Side-chain swaps in a nanobody designed against methylmalonyl-CoA mutase

Target, methylmalonyl-CoA mutase (possibly a single domain of it): MSEDSTRNVRCLVAKVGLDGHDRGAHVITRAFRDAGFEVIYSGLHKAPDEIVQAAVQEDVDVLGISILSGAHNTLVPKIIEGLAEYDAAEDTLVIVGGIIPDEDRADLEAAGVDAIFGPGTPMADTISFIESNAPHRD

Starting binder, a 116-residue nanobody: EVQLVESGGGLVQAGGSLGLSCSASGLISDIYYMGWYRQAPGKQREFVARIRRRLGNNYADTVKGRFTISRDNAKNTVYLQMNSLKPEDTAVYYCSSLNRPVRVYWGQGTLVTVSS

Computed backbone of the complex, before any changes:
Amino acid sequence: MSEDSTRNVRCLVAKVGLDGHDRGAHVITRAFRDAGFEVIYSGLHKAPDEIVQAAVQEDVDVLGISILSGAHNTLVPKIIEGLAEYDAAEDTLVIVGGIIPDEDRADLEAAGVDAIFGPGTPMADTISFIESNAPHRD
Amino acid sequence: EVQLVESGGGLVQAGGSLGLSCSASGLISDIYYMGWYRQAPGKQREFVARIRRRLGNNYADTVKGRFTISRDNAKNTVYLQMNSLKPEDTAVYYCSSLNRPVRVYWGQGTLVTVSS
Repeated sequence: MSEDSTRNVRCLVAKVGLDGHDRGAHVITRAFRDAGFEVIYSGLHKAPDEIVQAAVQEDVDVLGISILSGAHNTLVPKIIEGLAEYDAAEDTLVIVGGIIPDEDRADLEAAGVDAIFGPGTPMADTISFIESNAPHRD
Repeated sequence: EVQLVESGGGLVQAGGSLGLSCSASGLISDIYYMGWYRQAPGKQREFVARIRRRLGNNYADTVKGRFTISRDNAKNTVYLQMNSLKPEDTAVYYCSSLNRPVRVYWGQGTLVTVSS
């Protein structure tokens, strides 16, 4: 696939909740930009509504949610519900990064999370997933 | 409210094929996604395949190239064609739907046993 096919993918990378550490998000943002994606970083301490508004206003193809707290069962579904309120859920690829217990993975996936990547996942795998699954803007 | 009913499970030899179906009824106009999950004894339920209205189909790495998800919109039915079956595919297979606003429904499950 040519490099040109990824130039239209717009990603929002979001840190949600009270997580004050953004070093991993900046690494992800840089790696995504190096792969050719257009990347918006939401900043720290964002509420679900703020993330939804950013995703809708920027018309993103991919929403990457970085979550370290353990509030994933509450915050992630709230974000997806917000996307649905703006009729964006069907057009947005939702990826969750972080430590997600095995028993919670299927429920999050069924609720609209398209992929869950743990801390040890190679960045190339995340990038490959986006390349294969994000909507293409033609 | 949506009701999901799976069918097509059974006993099959390794290397064989089996087709599952999932019929949806009720408030089906609210469905965003439908998908298949499976749970082997003593394991957590895991993602198998998803079909979406506007995005492409998605598969777990363990089933790519062997399983195909498809939909018949006229029948409100989602199918999972399973080829080249392996003993590790033995599980109860569950259909799911994601509905507006964000509500997940599950079917009752259908057992697939792959004998070696």

The site spanned helical stretches of the target around Ala84, Glu90, Ala110 and Phe129, the strand residue Leu93, and loop residues including Asp87, Gly112, Asp114 and Pro135. It mixed acidic side chains with small or nonpolar ones. Residues are numbered sequentially along each chain, without an antibody numbering scheme. All structures and binding outcomes here were computed, and none was measured. Every swap was made in the binder, on the best design so far, called the reference.

Trial 1 put glycine in place of Arg54 and phenylalanine in place of Leu55, both in CDR2. Arg54 had rested against the target's Glu90 and formed a salt bridge with Asp91, while Leu55 had touched Glu90, Leu93 and Pro135. The mutant was predicted to bind less avidly than the starting design, which remained the reference. Gly54 only grazed Glu90, and Phe55 added the target's Asp91 and Thr92 to the leucine's contacts. The lost salt bridge may have mattered in this setting, but the two swaps could not be separated.

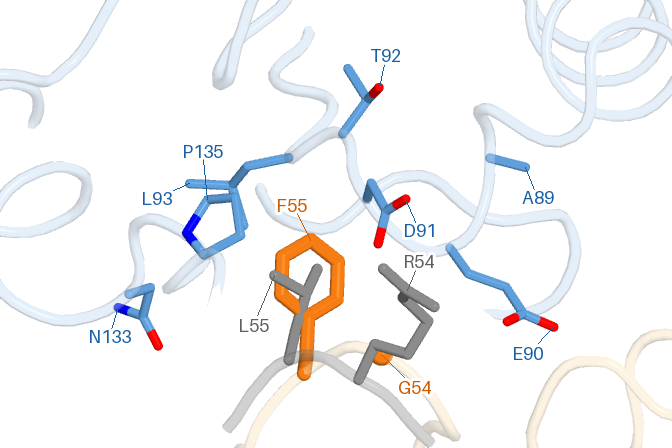
Gly54 and Phe55 near the target's Glu90, Asp91, Leu93 and Pro135, with old side chains gray, new ones orange and target residues blue. Here and below, any dashes link polar atoms that lie close in one sampled model; the text counts only contacts that most of the models share.

Trial 2 put leucine in place of Asn58, a CDR2 residue that had hydrogen-bonded to the backbone of the target's Asp114 and leaned on Phe129. The swap made for a better binder in the prediction, and this design became the reference. Leu58 gave up the hydrogen bond and lay against both Asp114 and Phe129. A nonpolar side chain probably suited the aromatic ring better than an amide, which is costly to strip of water.

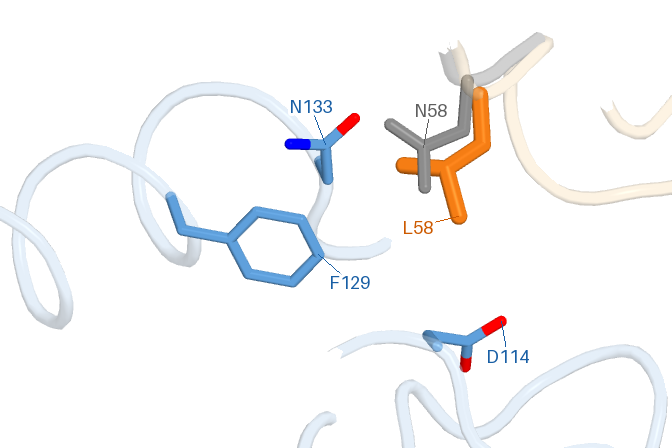
Leucine in place of Asn58, with the target's Asp114, Phe129 and Asn133.

Trial 3 put lysine in place of Arg52 and proline in place of Gly56, both in CDR2. Arg52 had formed a salt bridge with the target's Asp114, and Gly56 had no lasting contact. The pair was predicted to enhance affinity and was carried forward with Leu58 as the new reference. Lys52 kept the salt bridge and added a hydrogen bond to the target's Gly112 backbone, while Pro56 met Asn133. The binder's Tyr33 also moved its hydrogen bond from the backbone of the target's Ala89 to that of Glu109. Lysine may have fitted better and proline may have stiffened the loop, though neither could be credited alone.

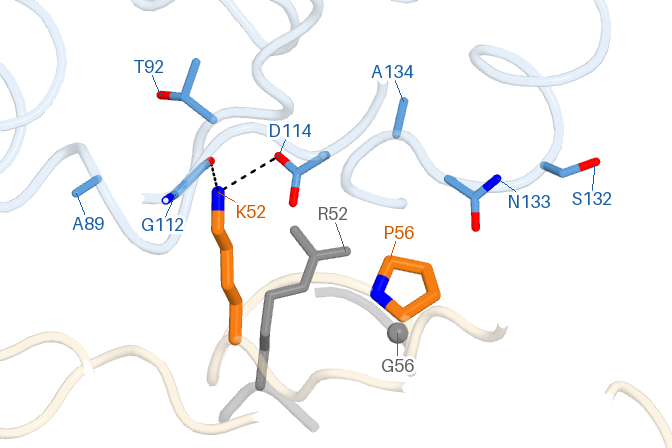
Lys52 and Pro56, with the target's Gly112, Asp114 and Asn133.

Trial 4 put serine in place of Arg100 in CDR3. The arginine had made a salt bridge with the target's Asp87 and a hydrogen bond to the Ala84 backbone. Binding was expected to stay level, and the reference was kept. Ser100 had no persistent contact with the target, although the binder's Arg54 gained a backbone hydrogen bond with the target's Glu90. The Asp87 salt bridge apparently contributed little, perhaps because water competed for both charges.

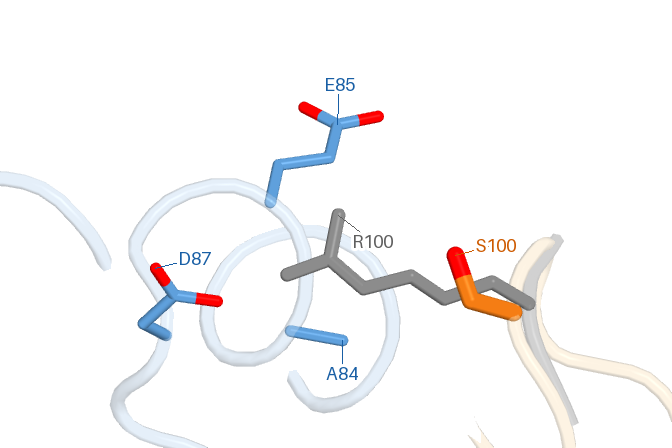
Serine in place of Arg100, with the target's Ala84, Glu85 and Asp87.

Trial 5 put lysine in place of Arg53 in CDR2 and threonine in place of Arg100. Arg53 had lain against the target's Glu90 and formed a salt bridge with it, and Arg100 had bonded to Ala84 and Asp87. The swaps likely made the binder neither tighter nor looser, and they were not adopted. Lys53 still touched Glu90 but without the salt bridge, and Thr100 made no regular contact. Neither ion pair seemed essential.

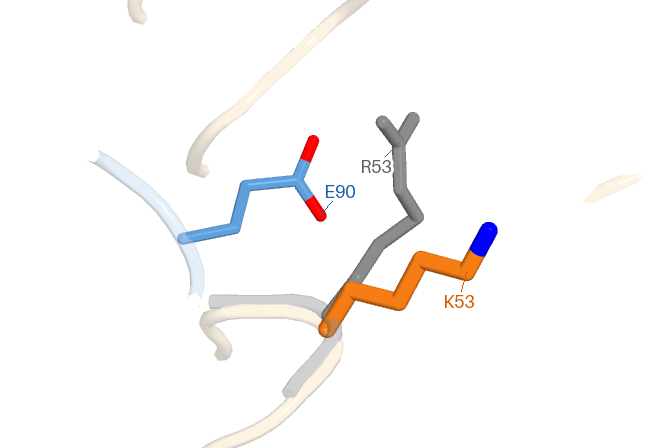
Lysine in place of Arg53, with the target's Glu90.

Trial 6 put isoleucine in place of Leu98 and tryptophan in place of Arg100, both in CDR3. Leu98 had sat on the target's Ala111, and Arg100 had engaged Ala84 and Asp87. The mutant was predicted to bind just as the reference did, so the reference stood. Ile98 kept the Ala111 contact and Trp100 rested on Ala84, while the binder's Tyr33 lost its hold on the target's Glu109 and Gly112. Position 100 appeared to tolerate very different side chains without benefiting from them.

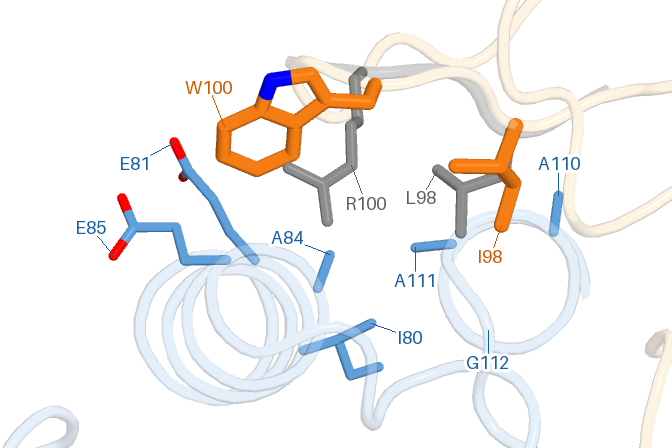
Ile98 and Trp100, with the target's Ile80, Glu81, Ala84 and Ala111.

Trial 7 again put glycine in place of Arg54 and phenylalanine in place of Leu55, now on the reference carrying Lys52, Pro56 and Leu58. Here Arg54 had paired with the target's Asp91, and Leu55 had covered Thr92, Leu93 and Pro135. The swaps made for an essentially unchanged binder in the prediction and were dropped. Phe55 kept the leucine's contacts and added Asp91. Gly54 formed a backbone hydrogen bond with the target's His136, and the binder's Arg100 gained a salt bridge with Glu90. These may have offset the losses, which would explain why the same pair cost less than in trial 1.

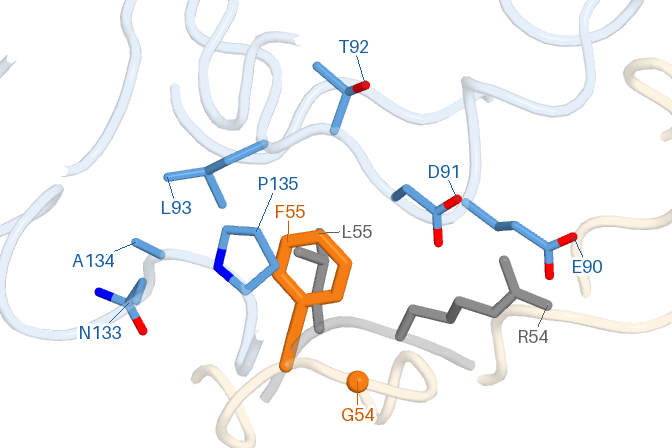
Gly54 and Phe55, with the target's Asp91, Thr92, Leu93 and Pro135.

Trial 8 put tyrosine in place of Asn57, a CDR2 residue that had only brushed the target's Asn133. The swap was predicted to preserve affinity, and the reference did not change. Tyr57 reached Asn133 no better, so the extra bulk probably found little target surface to cover.

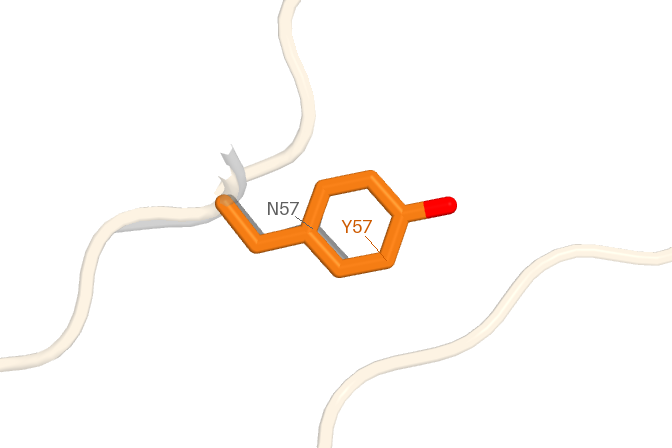
Tyrosine in place of Asn57, with no target residue close enough to be drawn.

Trial 9 put lysine in place of Leu55, which had nestled against the target's Thr92, Leu93 and Pro135. Binding was expected to decrease sharply, and the swap was discarded. The variant could not be placed on the target reliably, so its contacts were unknown. A charged group was probably a poor match for this largely nonpolar patch, even with acidic residues nearby.

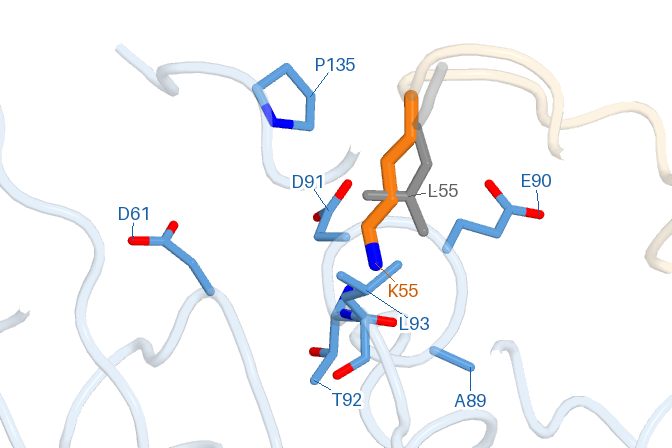
Lysine in place of Leu55, with the target's Asp91, Thr92, Leu93 and Pro135.

Trial 10 put lysine in place of Arg53 alone, changing the residue that had formed a salt bridge with the target's Glu90. This likely left the binder neither tighter nor looser, and the reference was retained. As in trial 5, Lys53 touched Glu90 without the salt bridge, which suggested that this particular pairing was dispensable.

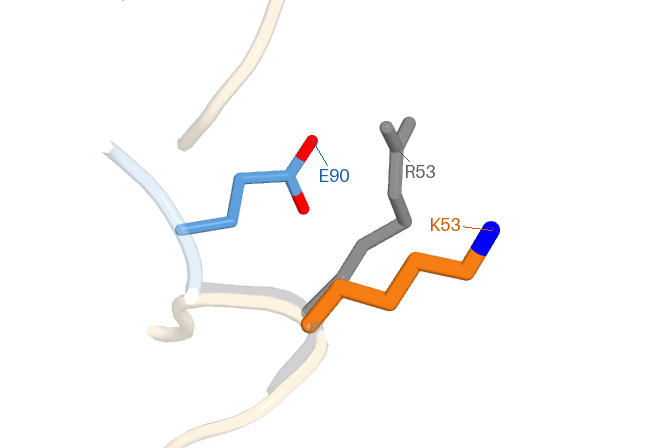
Lysine in place of Arg53, beside the target's Glu90.

Trial 11 put arginine in place of Tyr33 in CDR1 and tyrosine in place of Leu55. Tyr33 had hydrogen-bonded to the target's Glu109 backbone and touched Ala110 and Gly112, while Leu55 had covered Thr92, Leu93 and Pro135. The mutant was predicted to bind less avidly than the reference and was set aside. Arg33 bonded to the target's backbone at Glu109, Gly112 and Val113 and formed a salt bridge with Asp114, and Tyr55 bonded to the backbone from Asp91 to Leu93. The binder's Lys52, however, lost its bond to Gly112. The added polar contacts may not have repaid the cost of burying polar groups, but neither swap could be blamed alone.

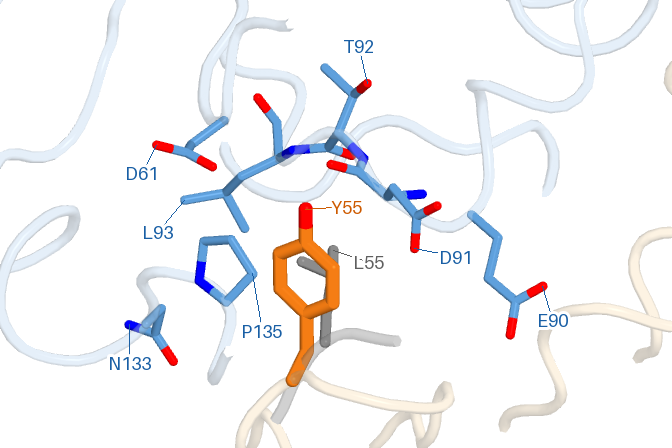
Tyrosine in place of Leu55, with the target's Asp91, Thr92, Leu93 and Pro135.

Trial 12 put methionine in place of Val104, a CDR3 residue that had sat on the target's Ala110 and Ala111. The swap made for a worse binder in the prediction and was not kept. Met104 touched Ala110 but lost Ala111. Compact valine probably fitted these small helical residues better than a longer, more flexible chain.

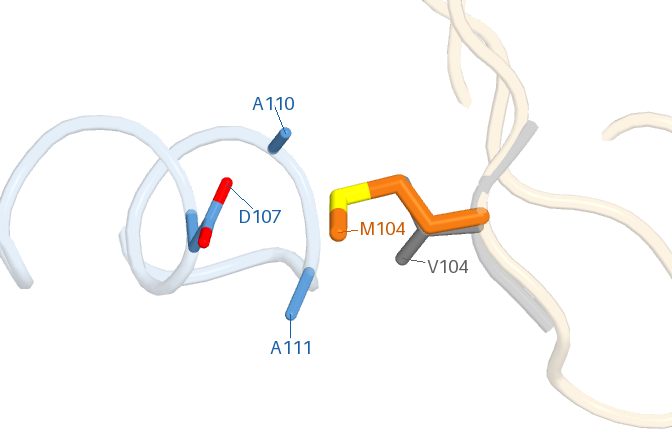
Methionine in place of Val104, with the target's Asp107, Ala110 and Ala111.

Trial 13 put threonine in place of Arg50 in CDR2 and phenylalanine in place of Val104. Arg50 had formed a salt bridge with the target's Asp114, and Val104 had touched Ala110 and Ala111. The pair was predicted to reduce affinity greatly, so the reference stayed. No dependable binding arrangement emerged. Losing a charge beside Asp114, crowding the alanines, or both could have been responsible.

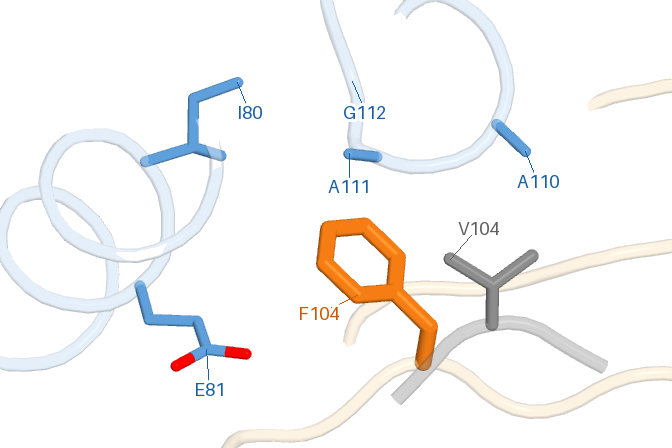
Phenylalanine in place of Val104, with the target's Ile80, Ala110 and Ala111.

Trial 14 put asparagine in place of Leu55, the residue covering the target's Thr92, Leu93 and Pro135. Binding was expected to fall far below that of the reference, and the swap was dropped. Asn55 hydrogen-bonded to the target's Glu90 backbone but left the leucine's patch uncovered, and the binder's Tyr33 and Lys52 lost their bonds to the target's backbone. Together with trial 9, this suggested that position 55 needed a nonpolar side chain.

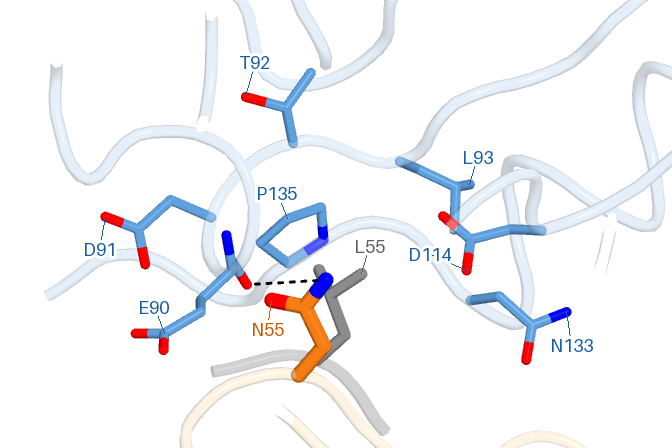
Asparagine in place of Leu55, with the target's Glu90, Thr92, Leu93 and Pro135.

Trial 15 put valine in place of Tyr33 and tyrosine in place of Leu55. Tyr33 had engaged the target's Glu109, Ala110 and Gly112, and Leu55 its Thr92, Leu93 and Pro135. The swaps likely made the binder looser and were not carried forward. Val33 had no consistent contact, while Tyr55 still touched Leu93 and Pro135 and bonded to the backbone from Glu90 to Thr92. Lys52 of the binder again lost its bond to the target's Gly112. Tyr55 was shared with trial 11, but both trials also removed Tyr33, so either change could have been the cause.

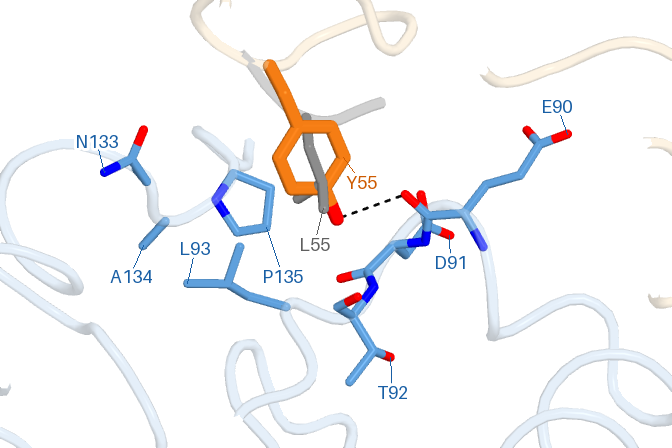
Tyrosine in place of Leu55, with the target's Glu90, Asp91, Thr92, Leu93 and Pro135.

Trial 16 put methionine in place of Lys52 and tyrosine in place of Arg54. Lys52 had bonded to the target's Gly112 backbone and Asp114, and Arg54 had paired with Asp91. The mutant was predicted to bind far less avidly than the reference and was discarded. Its position on the target was too uncertain to assign contacts. Both swaps removed positive charge facing an acidic surface. Since Arg54 had been replaced without net cost in trial 7, the loss of Lys52 was a plausible cause, although the bulk of Tyr54 could not be excluded.

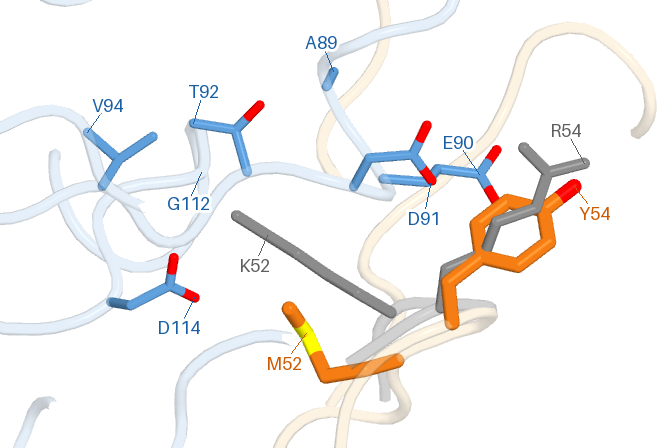
Met52 and Tyr54 laid onto the earlier design's pose, with the target's Asp91, Gly112 and Asp114.

The best design overall came from trial 3 and carried lysine in place of Arg52, proline in place of Gly56 and leucine in place of Asn58. It was predicted to bind far better than the start, with a confidently modelled interface.

Final binder: EVQLVESGGGLVQAGGSLGLSCSASGLISDIYYMGWYRQAPGKQREFVARIKRRLPNLYADTVKGRFTISRDNAKNTVYLQMNSLKPEDTAVYYCSSLNRPVRVYWGQGTLVTVSS

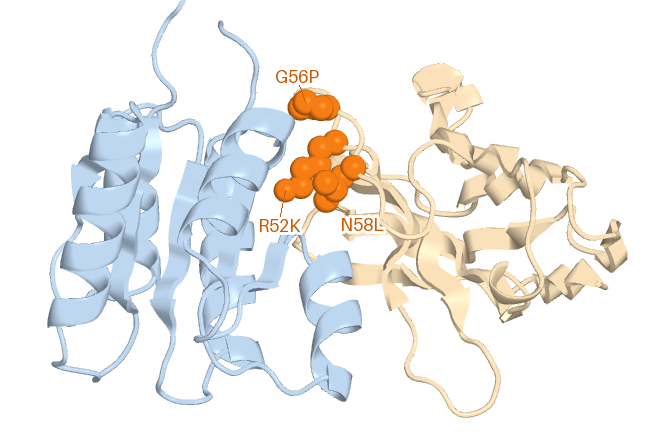
The whole final complex, with the target pale blue, the binder pale orange and the side chains that differ from the start as orange spheres.

For this target, the predictions favored nonpolar side chains of moderate size at three binder positions: Leu55 on the target's Thr92, Leu93 and Pro135, Leu58 on Phe129, and Val104 on Ala110 and Ala111. They also favored positive charge from the binder's Arg50 and Lys52 beside the target's Asp114, Pro56 against Asn133, and Tyr33 near Gly112, although these were only changed alongside other swaps. The binder's framework residues Tyr37, Arg45, Phe47 and Trp106 met the target's helix from Ala106 to Ala110 but were never varied. Binder positions 53, 57 and 100 tolerated the replacements tried without predicted gain. The predictions argued for avoiding lysine or asparagine at position 55, larger side chains at 104, and the removal of positive charge near Asp114, and they did not reward extra hydrogen bonds for their own sake.